# Reading an antibody interface on the Hyd PABC domain

The surface this binder covers is mostly helical, a patch of nonpolar side chains interspersed with charged ones. It belongs to the PABC domain of the Drosophila melanogaster E3 ubiquitin-protein ligase Hyd, and the binder is an antibody Fv.

Target sequence: SSDNATPESLNDHLSVHLQQIGERLYPKIHSINQTHAPKITGMLLEIPTPQLLSVISSDETLRQKVNEAIEIITFKQK

Starting design: VH: QVQLVQSGAEVKKPGASVKVSCKAFGYRFLIYEMHWVRQAPGQGLEWVGWIFPLLGITRYAQKFQGRVTMTRDTSISTAYMELSRLRSDDTAVYYCARDTLGETIALDSWGQGTMVTVSS VL: DIQMTQSPSSVSASVGDRVTIACQASQYIGYSLNWYQQRPGKAPQLLIYAADNLASGVPSRFSGSGSGTDFTLTINSLQPEDFATYYCQQDSGGILTFGGGTKLEIK

In silico complex, binder last:
Amino acid sequence: SSDNATPESLNDHLSVHLQQIGERLYPKIHSINQTHAPKITGMLLEIPTPQLLSVISSDETLRQKVNEAIEIITFKQK
Amino acid sequence: QVQLVQSGAEVKKPGASVKVSCKAFGYRFLIYEMHWVRQAPGQGLEWVGWIFPLLGITRYAQKFQGRVTMTRDTSISTAYMELSRLRSDDTAVYYCARDTLGETIALDSWGQGTMVTVSS
Amino acid sequence: DIQMTQSPSSVSASVGDRVTIACQASQYIGYSLNWYQQRPGKAPQLLIYAADNLASGVPSRFSGSGSGTDFTLTINSLQPEDFATYYCQQDSGGILTFGGGTKLEIK
Repeated sequence: SSDNATPESLNDHLSVHLQQIGERLYPKIHSINQTHAPKITGMLLEIPTPQLLSVISSDETLRQKVNEAIEIITFKQK
Repeated sequence: QVQLVQSGAEVKKPGASVKVSCKAFGYRFLIYEMHWVRQAPGQGLEWVGWIFPLLGITRYAQKFQGRVTMTRDTSISTAYMELSRLRSDDTAVYYCARDTLGETIALDSWGQGTMVTVSS
Repeated sequence: DIQMTQSPSSVSASVGDRVTIACQASQYIGYSLNWYQQRPGKAPQLLIYAADNLASGVPSRFSGSGSGTDFTLTINSLQPEDFATYYCQQDSGGILTFGGGTKLEIK
């Protein structure tokens, strides 16, 4: 079988890091918004890794990103 | 391209269990909710529940609490729905469908469906 | 749970017609409403999300409107491929409820 890197193979490698980061973020996100915690976590895990590490290390940065995600999810014009 | 491929049709007797699989291609399986929706012959759509593959966290519709279990195998990007104590009114096509990472829970990609027939 | 009522349950129309389908929620859901198209024997496909946003690849003859409890799907200038069943779906509170469906048939 082929060993070349495909988009899915690269995603598998990133998935190991995403699982670790997600496990750290999810409890904090859940405490802010229980209903949408999975979706918010998924949205934040789309952030490029260098910036994502900043989100992990700062509760202020995390809350800002979570609020941005909530605005997208809840549609500002309600 | 995003694709969801489900396991084949099942015929079961009342009281049995069925486990349907849904293999994901073309996206990061772990970070999108996977939903399950069923449709009895000639009837409308009925939501069964969701799983968040990253952590295995689930939510089930009240009607299915105690009878449905949703799991996943992250190593093969596959979600599962198991329904126990089957009754004839569980006869339906069972779909997996992916939520977006945007506004609302909008199911933007669907599997082809798995027919589950429950008969004596 | 929030109940979703669609009307009419079926409608007959001709190619070129404008068709309007209604969906009513039993309580306030803001804009948390999506529409799906299902052709016979096929899986549903997302058509409109968050009341009025067209999903990727959906023709502009489809439009959605409404908020709160009353929502409308409009199809301008029906095409042969539009004859299908349409479902609304709410997701307020992280659980989903579908309407009963509206079957659009060729006259």

All structures and outcomes here are model predictions, and none comes from an experiment. Binder residues are marked HC for heavy chain or LC for light chain, while unmarked residues belong to the target. Numbering is sequential along each chain and follows no antibody scheme. Each candidate is made from the parent, the best design so far, and replaces it only by outranking it.

## The second heavy loop and the first light loop

HC F52 rests against Y26, P38 and T41. How does predicted affinity change with HC F52->L?

Result: It falls sharply. The candidate cannot be placed on the target with confidence, so there are no new contacts to read. Leucine may lack the reach or shape to fill this space.

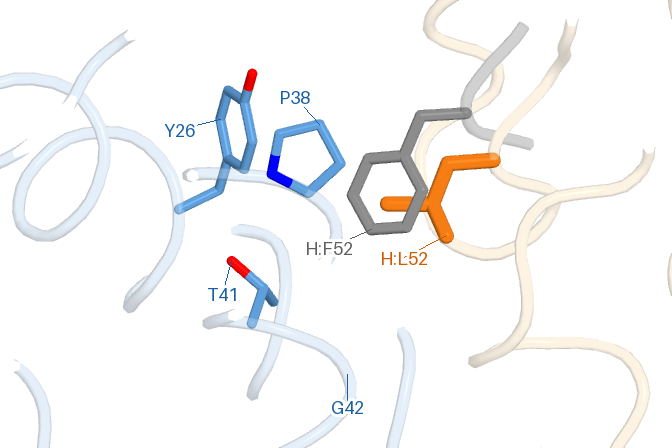
HC F52->L beside Y26, P38, T41 and G42, with the old side chain gray, the new one orange and target residues blue. Here and below, any dashes link polar atoms that lie close in one sampled model; a bond that most other predictions lack is treated as absent in the text.

LC Y31 only grazes Q77, near the target's C-terminus. If we keep only improvements, does LC Y31->D qualify?

Result: It qualifies, since predicted binding goes up, and this candidate becomes the parent. The aspartate lies against K76, and its negative charge probably suits the lysine-rich tail. Elsewhere, HC Y32 gains a hydrogen bond to E46 and HC E33 a salt bridge to K39, while HC R28 loses its bridge to E46.

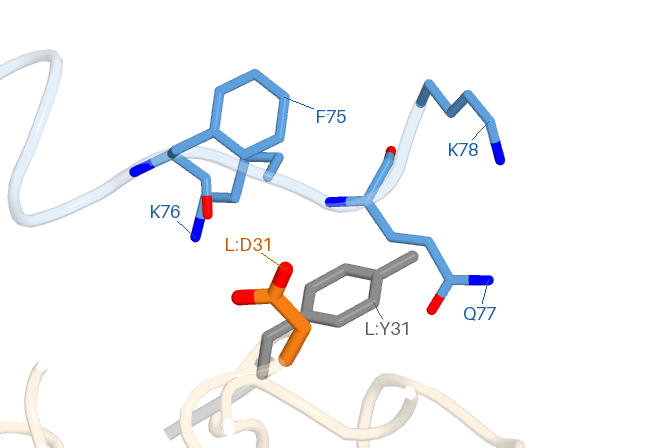
LC Y31->D beside F75, K76, Q77 and K78.

## The heavy loops across the helical face

HC G102 skims M43 and I72, and LC D31 contacts K76. Is HC G102->T with the reversal LC D31->Y likely to gain or lose affinity?

Result: It is predicted to lose affinity. HC T102 makes a backbone hydrogen bond to K39 and the tyrosine still meets K76, but HC Y32 releases E46. Giving up the aspartate plausibly contributes, though the threonine may share the blame.

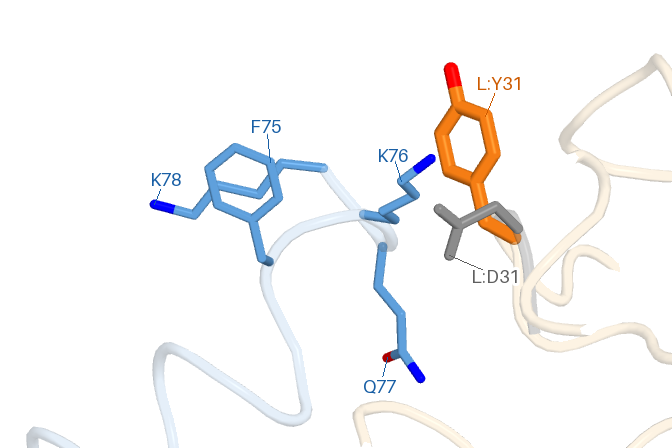
LC D31->Y beside F75, K76, Q77 and K78.

HC L101 sits against K39, G42 and M43. Would you expect HC L101->N to loosen the binder's hold?

Result: Yes, the modelled hold loosens greatly. Asparagine hydrogen-bonds to the backbone of G42 and M43, but HC E33 loses its salt bridge to K39. In this parent, the new bonds may not repay the cost of taking a polar amide out of water.

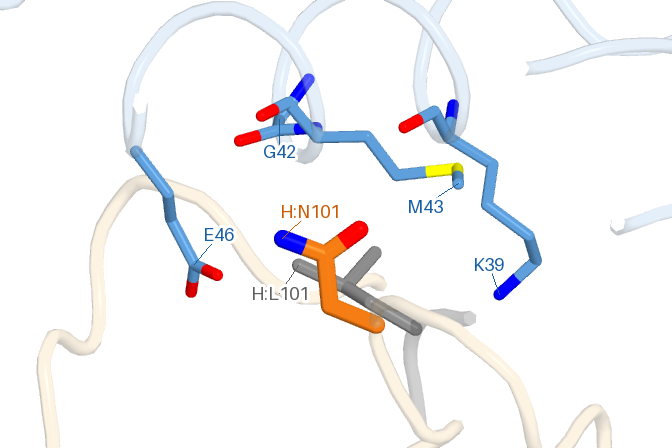
HC L101->N among K39, G42, M43 and E46.

HC I31 touches L45 and E46, while HC L55 touches E23 and Y26. Does HC I31->Q with HC L55->Y gain or lose affinity relative to the parent?

Result: It loses a great deal of predicted affinity. Glutamine bonds to E46 and the G42 backbone, and tyrosine to the E23 backbone, yet the binder shifts and sheds other contacts. Extra hydrogen bonds may be a poor trade for the earlier fit, although we cannot separate the mutations.

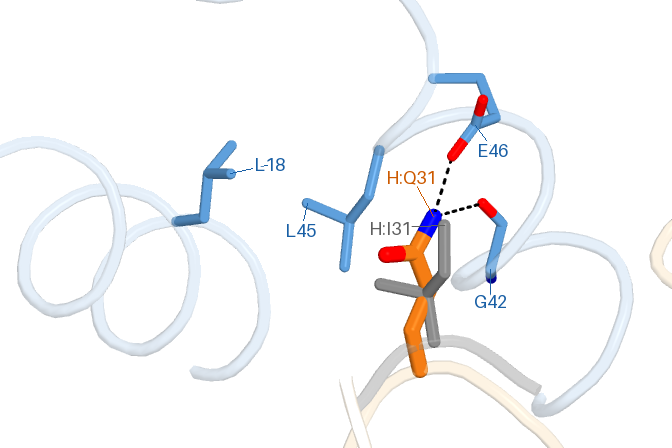
HC I31->Q near L18, G42, L45 and E46.

HC E103 makes only glancing contact with I72. What happens to predicted affinity with HC E103->Y?

Result: It falls. The ring merely brushes K39, I72 and I73, the binder moves, and HC I31 parts from L45. The added bulk seems to find no pocket.

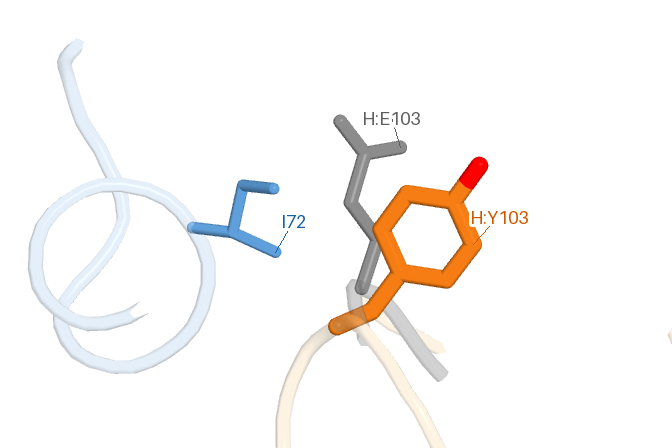
HC E103->Y beside I72.

HC I31 lies against L45 and E46, and HC L54 against L18 and Q19. On a budget for improvements only, does HC I31->Y with HC L54->D earn a place?

Result: No, predicted binding drops steeply, and no reliable arrangement of the complex emerges. Crowding by the ring or a charge beside nonpolar L18 could each be responsible.

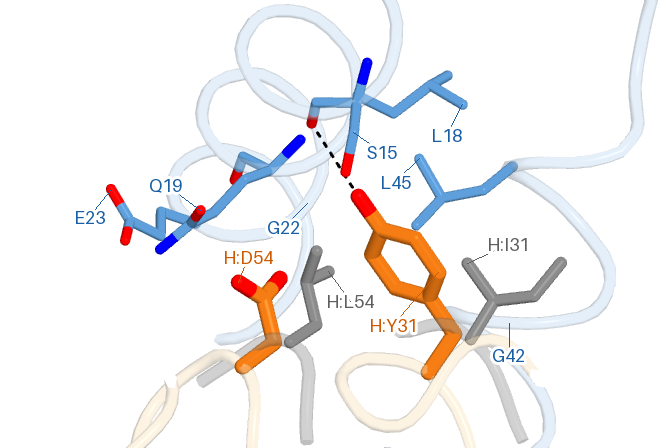
HC I31->Y and HC L54->D near L18, Q19, G22, G42 and L45.

Two glycines scarcely reach the target, HC G102 at M43 and I72, and LC G94 at T35 and H36. Should we expect HC G102->T with LC G94->T to gain or lose affinity?

Result: A large loss is predicted. HC T102 bonds through its backbone to K39 and LC T94 just grazes T35, while the binder shifts and HC E33 loses its salt bridge. Both candidates carrying HC T102 fare worse, suggesting that glycine's size or flexibility matters, but neither tests it alone.

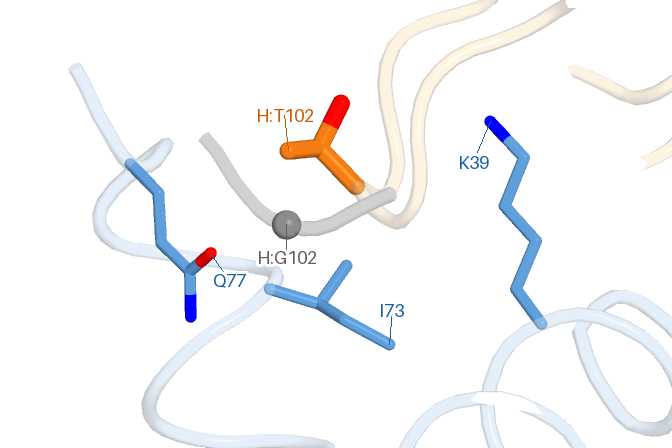
HC G102->T near K39, I73 and Q77, with the parent laid onto the new pose.

## Around K39 and E46

HC E33 contacts P38 and forms a salt bridge with K39, and HC L101 covers K39, G42 and M43. Would HC E33->L with HC L101->N loosen the hold?

Result: No, the predicted hold tightens, and both mutations pass into the parent. HC L33 rests on P38 and K39, HC N101 bonds to the G42 backbone and touches M43 and E46, and HC R28 regains its bridge to E46. The same asparagine alone does badly in the same parent, so HC L33 changes the outcome, perhaps by letting the loops settle differently. We do not know how that leucine would fare by itself.

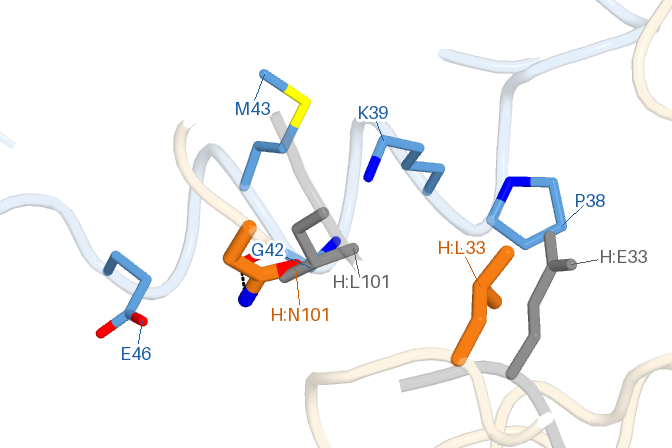
HC L101->N and HC E33->L with P38, K39, G42, M43 and E46.

HC R28 now pairs with E46 and bonds to the L45 backbone, while HC D99 pairs with K39. Does HC R28->H with HC D99->W gain or lose against the parent?

Result: It loses predicted affinity. Both salt bridges go, leaving histidine faintly touching L14 and tryptophan lying against K39. This pair alone cannot tell us which loss matters.

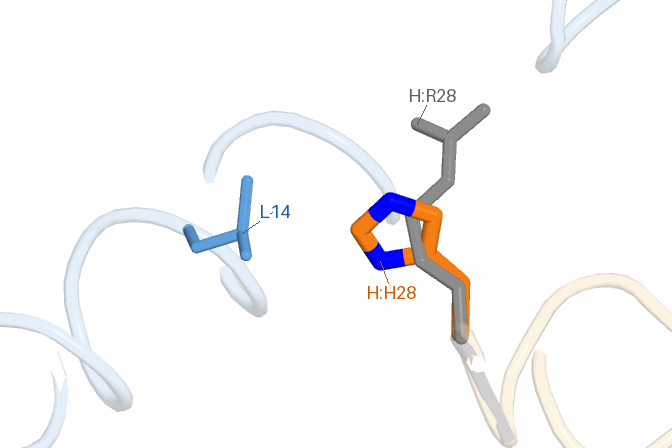
HC R28->H near L14, with the parent laid onto the new pose.

Consider just HC D99, the salt-bridge partner of K39. How does predicted affinity respond to HC D99->W alone?

Result: It holds about steady, so the parent stays. Tryptophan lies along the lysine and HC N101 gains a hydrogen bond to it, which may offset the missing bridge. That points to HC R28->H as the likely cost in the previous candidate.

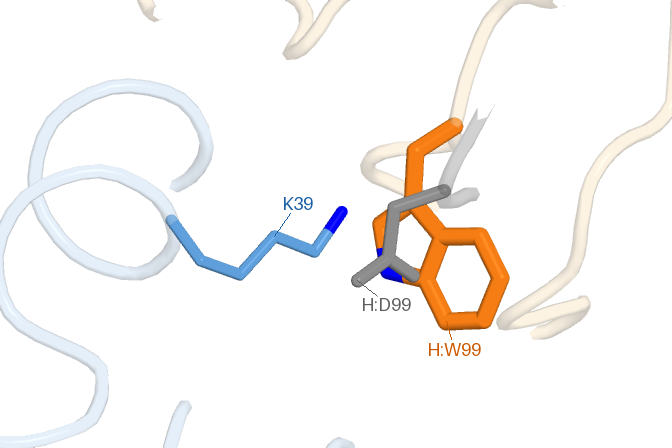
HC D99->W beside K39.

HC Y32 hydrogen-bonds to E46. If only stronger binding will do, does HC Y32->K qualify?

Result: It does not, as predicted binding goes down. Lysine forms a salt bridge with E46, but HC R28 loses its own. The two positive side chains may be competing for one carboxylate.

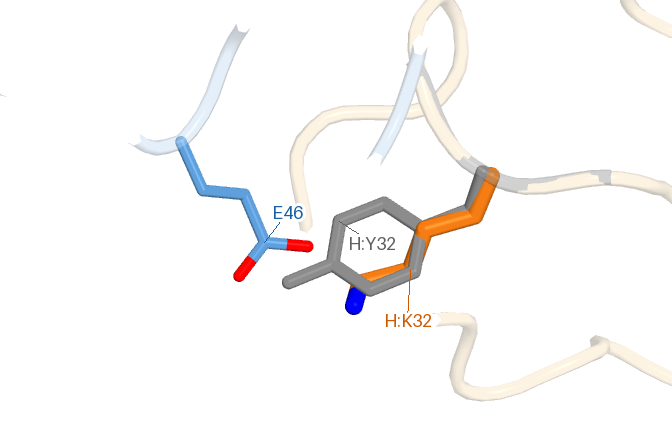
HC Y32->K beside E46.

## The rim of the interface

HC L54 contacts L18 and Q19, with a backbone hydrogen bond to the latter, and LC G93 skirts T35 and H36. Is HC L54->D with LC G93->L likely to gain or lose affinity?

Result: The prediction is a loss. Aspartate bonds to the Q19 backbone but leaves L18, and LC L93 adds no real contact. Losing nonpolar packing is a plausible cause, though HC D54 again arrives with another mutation.

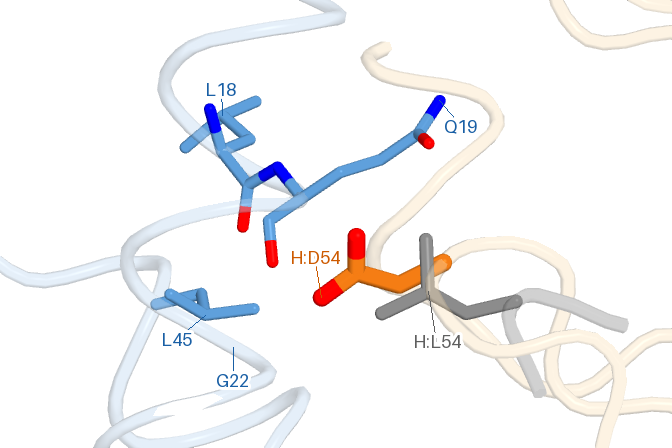
HC L54->D near L18, Q19, G22 and L45.

HC R28 holds E46 and the L45 backbone. Would you expect HC R28->W to loosen the binder's grip?

Result: Yes, the modelled grip loosens. Tryptophan instead meets N4, A5, T6 and L14, toward the target's N-terminus. As with histidine, the new contacts apparently fail to replace what arginine provides.

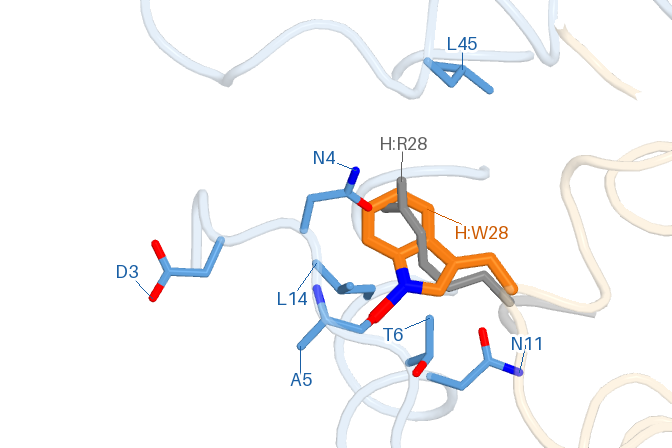
HC R28->W near N4, A5, T6 and L14, with the parent laid onto the new pose.

In this parent, LC D31 rests against F75. Does LC D31->M gain or lose affinity?

Result: Neither, by prediction, and the aspartate stays. Methionine contacts K76 and their backbones share a hydrogen bond. Negative charge therefore seems to be just one way of suiting this tail.

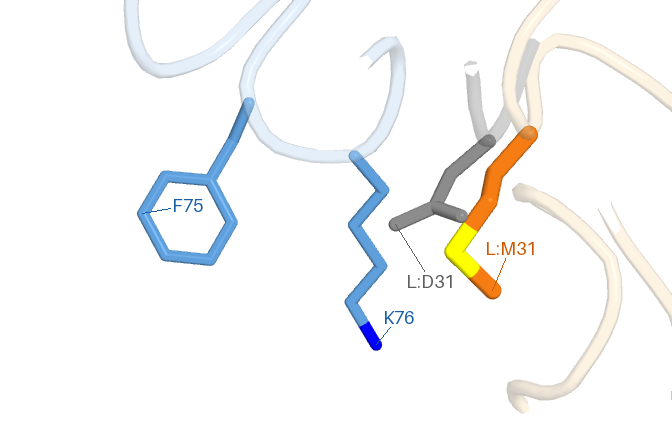
LC D31->M beside F75 and K76.

HC Y32 bonds to E46, and LC S32 lightly touches I73, T74 and F75. What does HC Y32->R with LC S32->I do to predicted affinity?

Result: It stays about level, and neither mutation is kept. Arginine forms a salt bridge with E46 and isoleucine settles on T74, while HC N101 loses contacts with G42 and M43. Gains and losses may cancel.

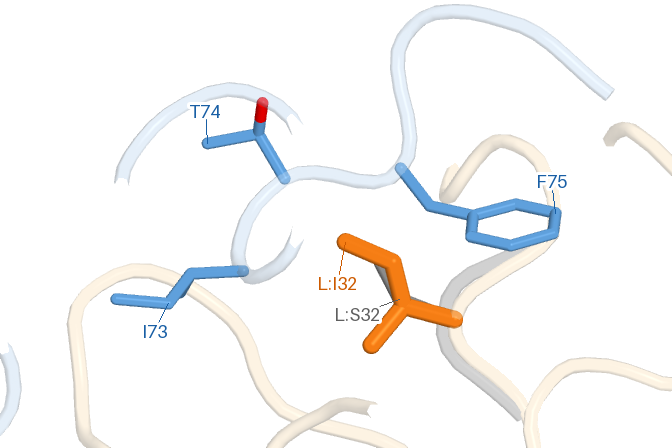
LC S32->I near I73, T74 and F75, with the parent laid onto the new pose.

## The patch at P38 and K39

HC L33 lies over P38 and K39. With room only for improvements, does HC L33->M make the cut?

Result: No, predicted binding is essentially flat. Methionine touches the same residues, suggesting that either nonpolar side chain can serve.

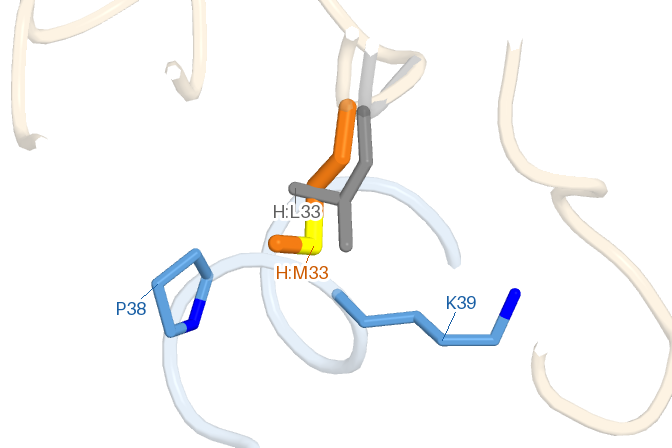
HC L33->M beside P38 and K39.

HC F52 now contacts P38, T41 and G42, and HC T100 bonds through its backbone to K39. Is HC F52->M with HC T100->D likely to gain or lose affinity?

Result: It is predicted to gain, and becomes the parent. Methionine keeps P38 and T41, HC D100 keeps the backbone bond, and HC D99 and HC N101 add hydrogen bonds to K39. Long, flexible methionine may fit where branched leucine does not, and extra negative charge may favor the lysine. Neither mutation can claim the credit alone.

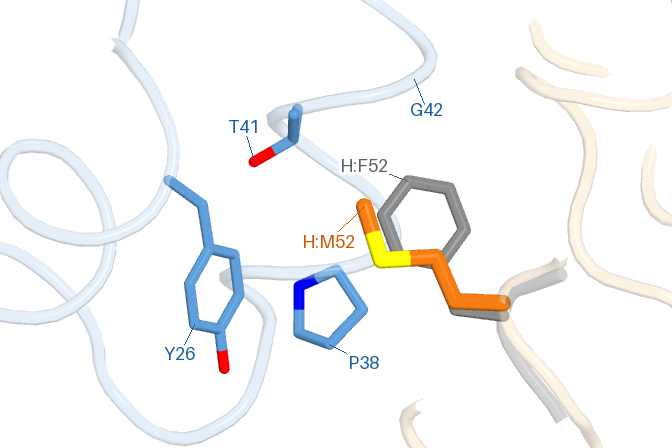
HC F52->M near Y26, P38, T41 and G42.

HC D99 now engages K39 through packing, a backbone hydrogen bond and a salt bridge. Would HC D99->Q loosen the hold?

Result: Yes, the predicted hold loosens greatly. Glutamine hardly reaches K39, the binder shifts, and HC L33 also leaves the lysine. Tryptophan is tolerated here in an earlier parent, so glutamine's problem may be that it supplies neither the charge nor a broad packing surface.

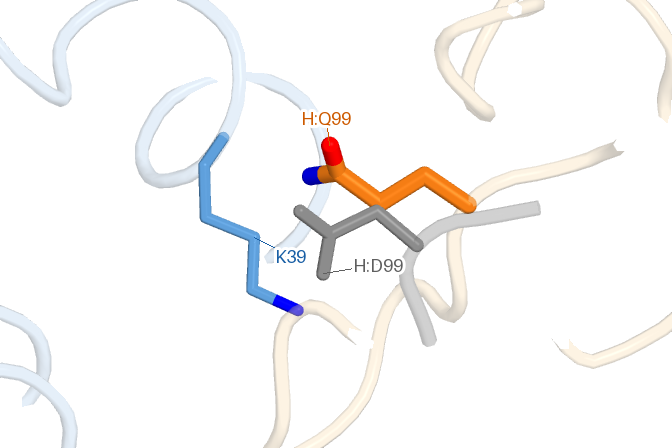
HC D99->Q beside K39.

## What this surface wants from a binder

The best design overall carries LC Y31->D, HC E33->L, HC L101->N, HC F52->M and HC T100->D. It ranks far above the start, and its interface is predicted with confidence.

Final design: VH: QVQLVQSGAEVKKPGASVKVSCKAFGYRFLIYLMHWVRQAPGQGLEWVGWIMPLLGITRYAQKFQGRVTMTRDTSISTAYMELSRLRSDDTAVYYCARDDNGETIALDSWGQGTMVTVSS VL: DIQMTQSPSSVSASVGDRVTIACQASQYIGDSLNWYQQRPGKAPQLLIYAADNLASGVPSRFSGSGSGTDFTLTINSLQPEDFATYYCQQDSGGILTFGGGTKLEIK

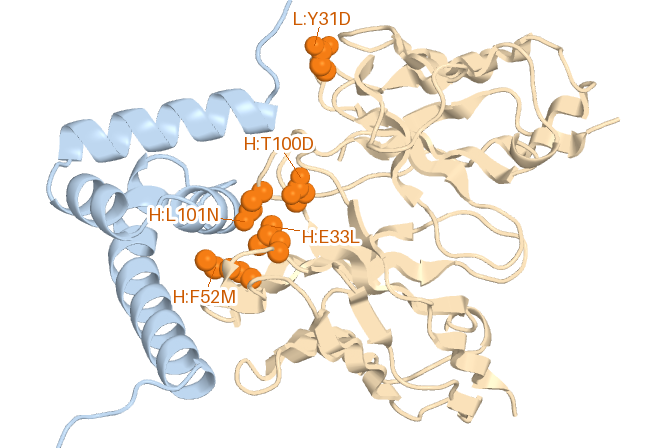
The whole final complex, with the target pale blue, the binder pale orange and side chains that differ from the start as orange spheres.

The predictions favor an interface carried by the heavy chain and centered on K39. HC D99 supplies the salt bridge, the HC D100 backbone and HC N101 add hydrogen bonds, and HC L33 and HC I105 pack against the lysine. Asparagine at HC 101 is favored only alongside a nonpolar residue at HC 33, where leucine and methionine do about equally well.

At E46, the predictions favor arginine at HC 28, supported by a hydrogen bond from HC Y32 and packing from HC I31. Around P38, T41 and Y26 they favor nonpolar cover from HC W50, HC M52, HC L55 and HC I57, with HC L54 extending it to Q19 and G22. By the target's tail, aspartate at LC 31 outranks tyrosine, and methionine does about as well as aspartate.

They argue against leucine at HC 52, glutamine at HC 99, lysine at HC 32, tyrosine at HC 103 and aromatic replacements for HC R28. Less certainly, because the evidence comes from paired mutations, they discourage aspartate at HC 54, threonine at HC 102 and larger or polar residues at HC 31. Throughout, a new hydrogen bond or salt bridge has to be weighed against the contacts it displaces.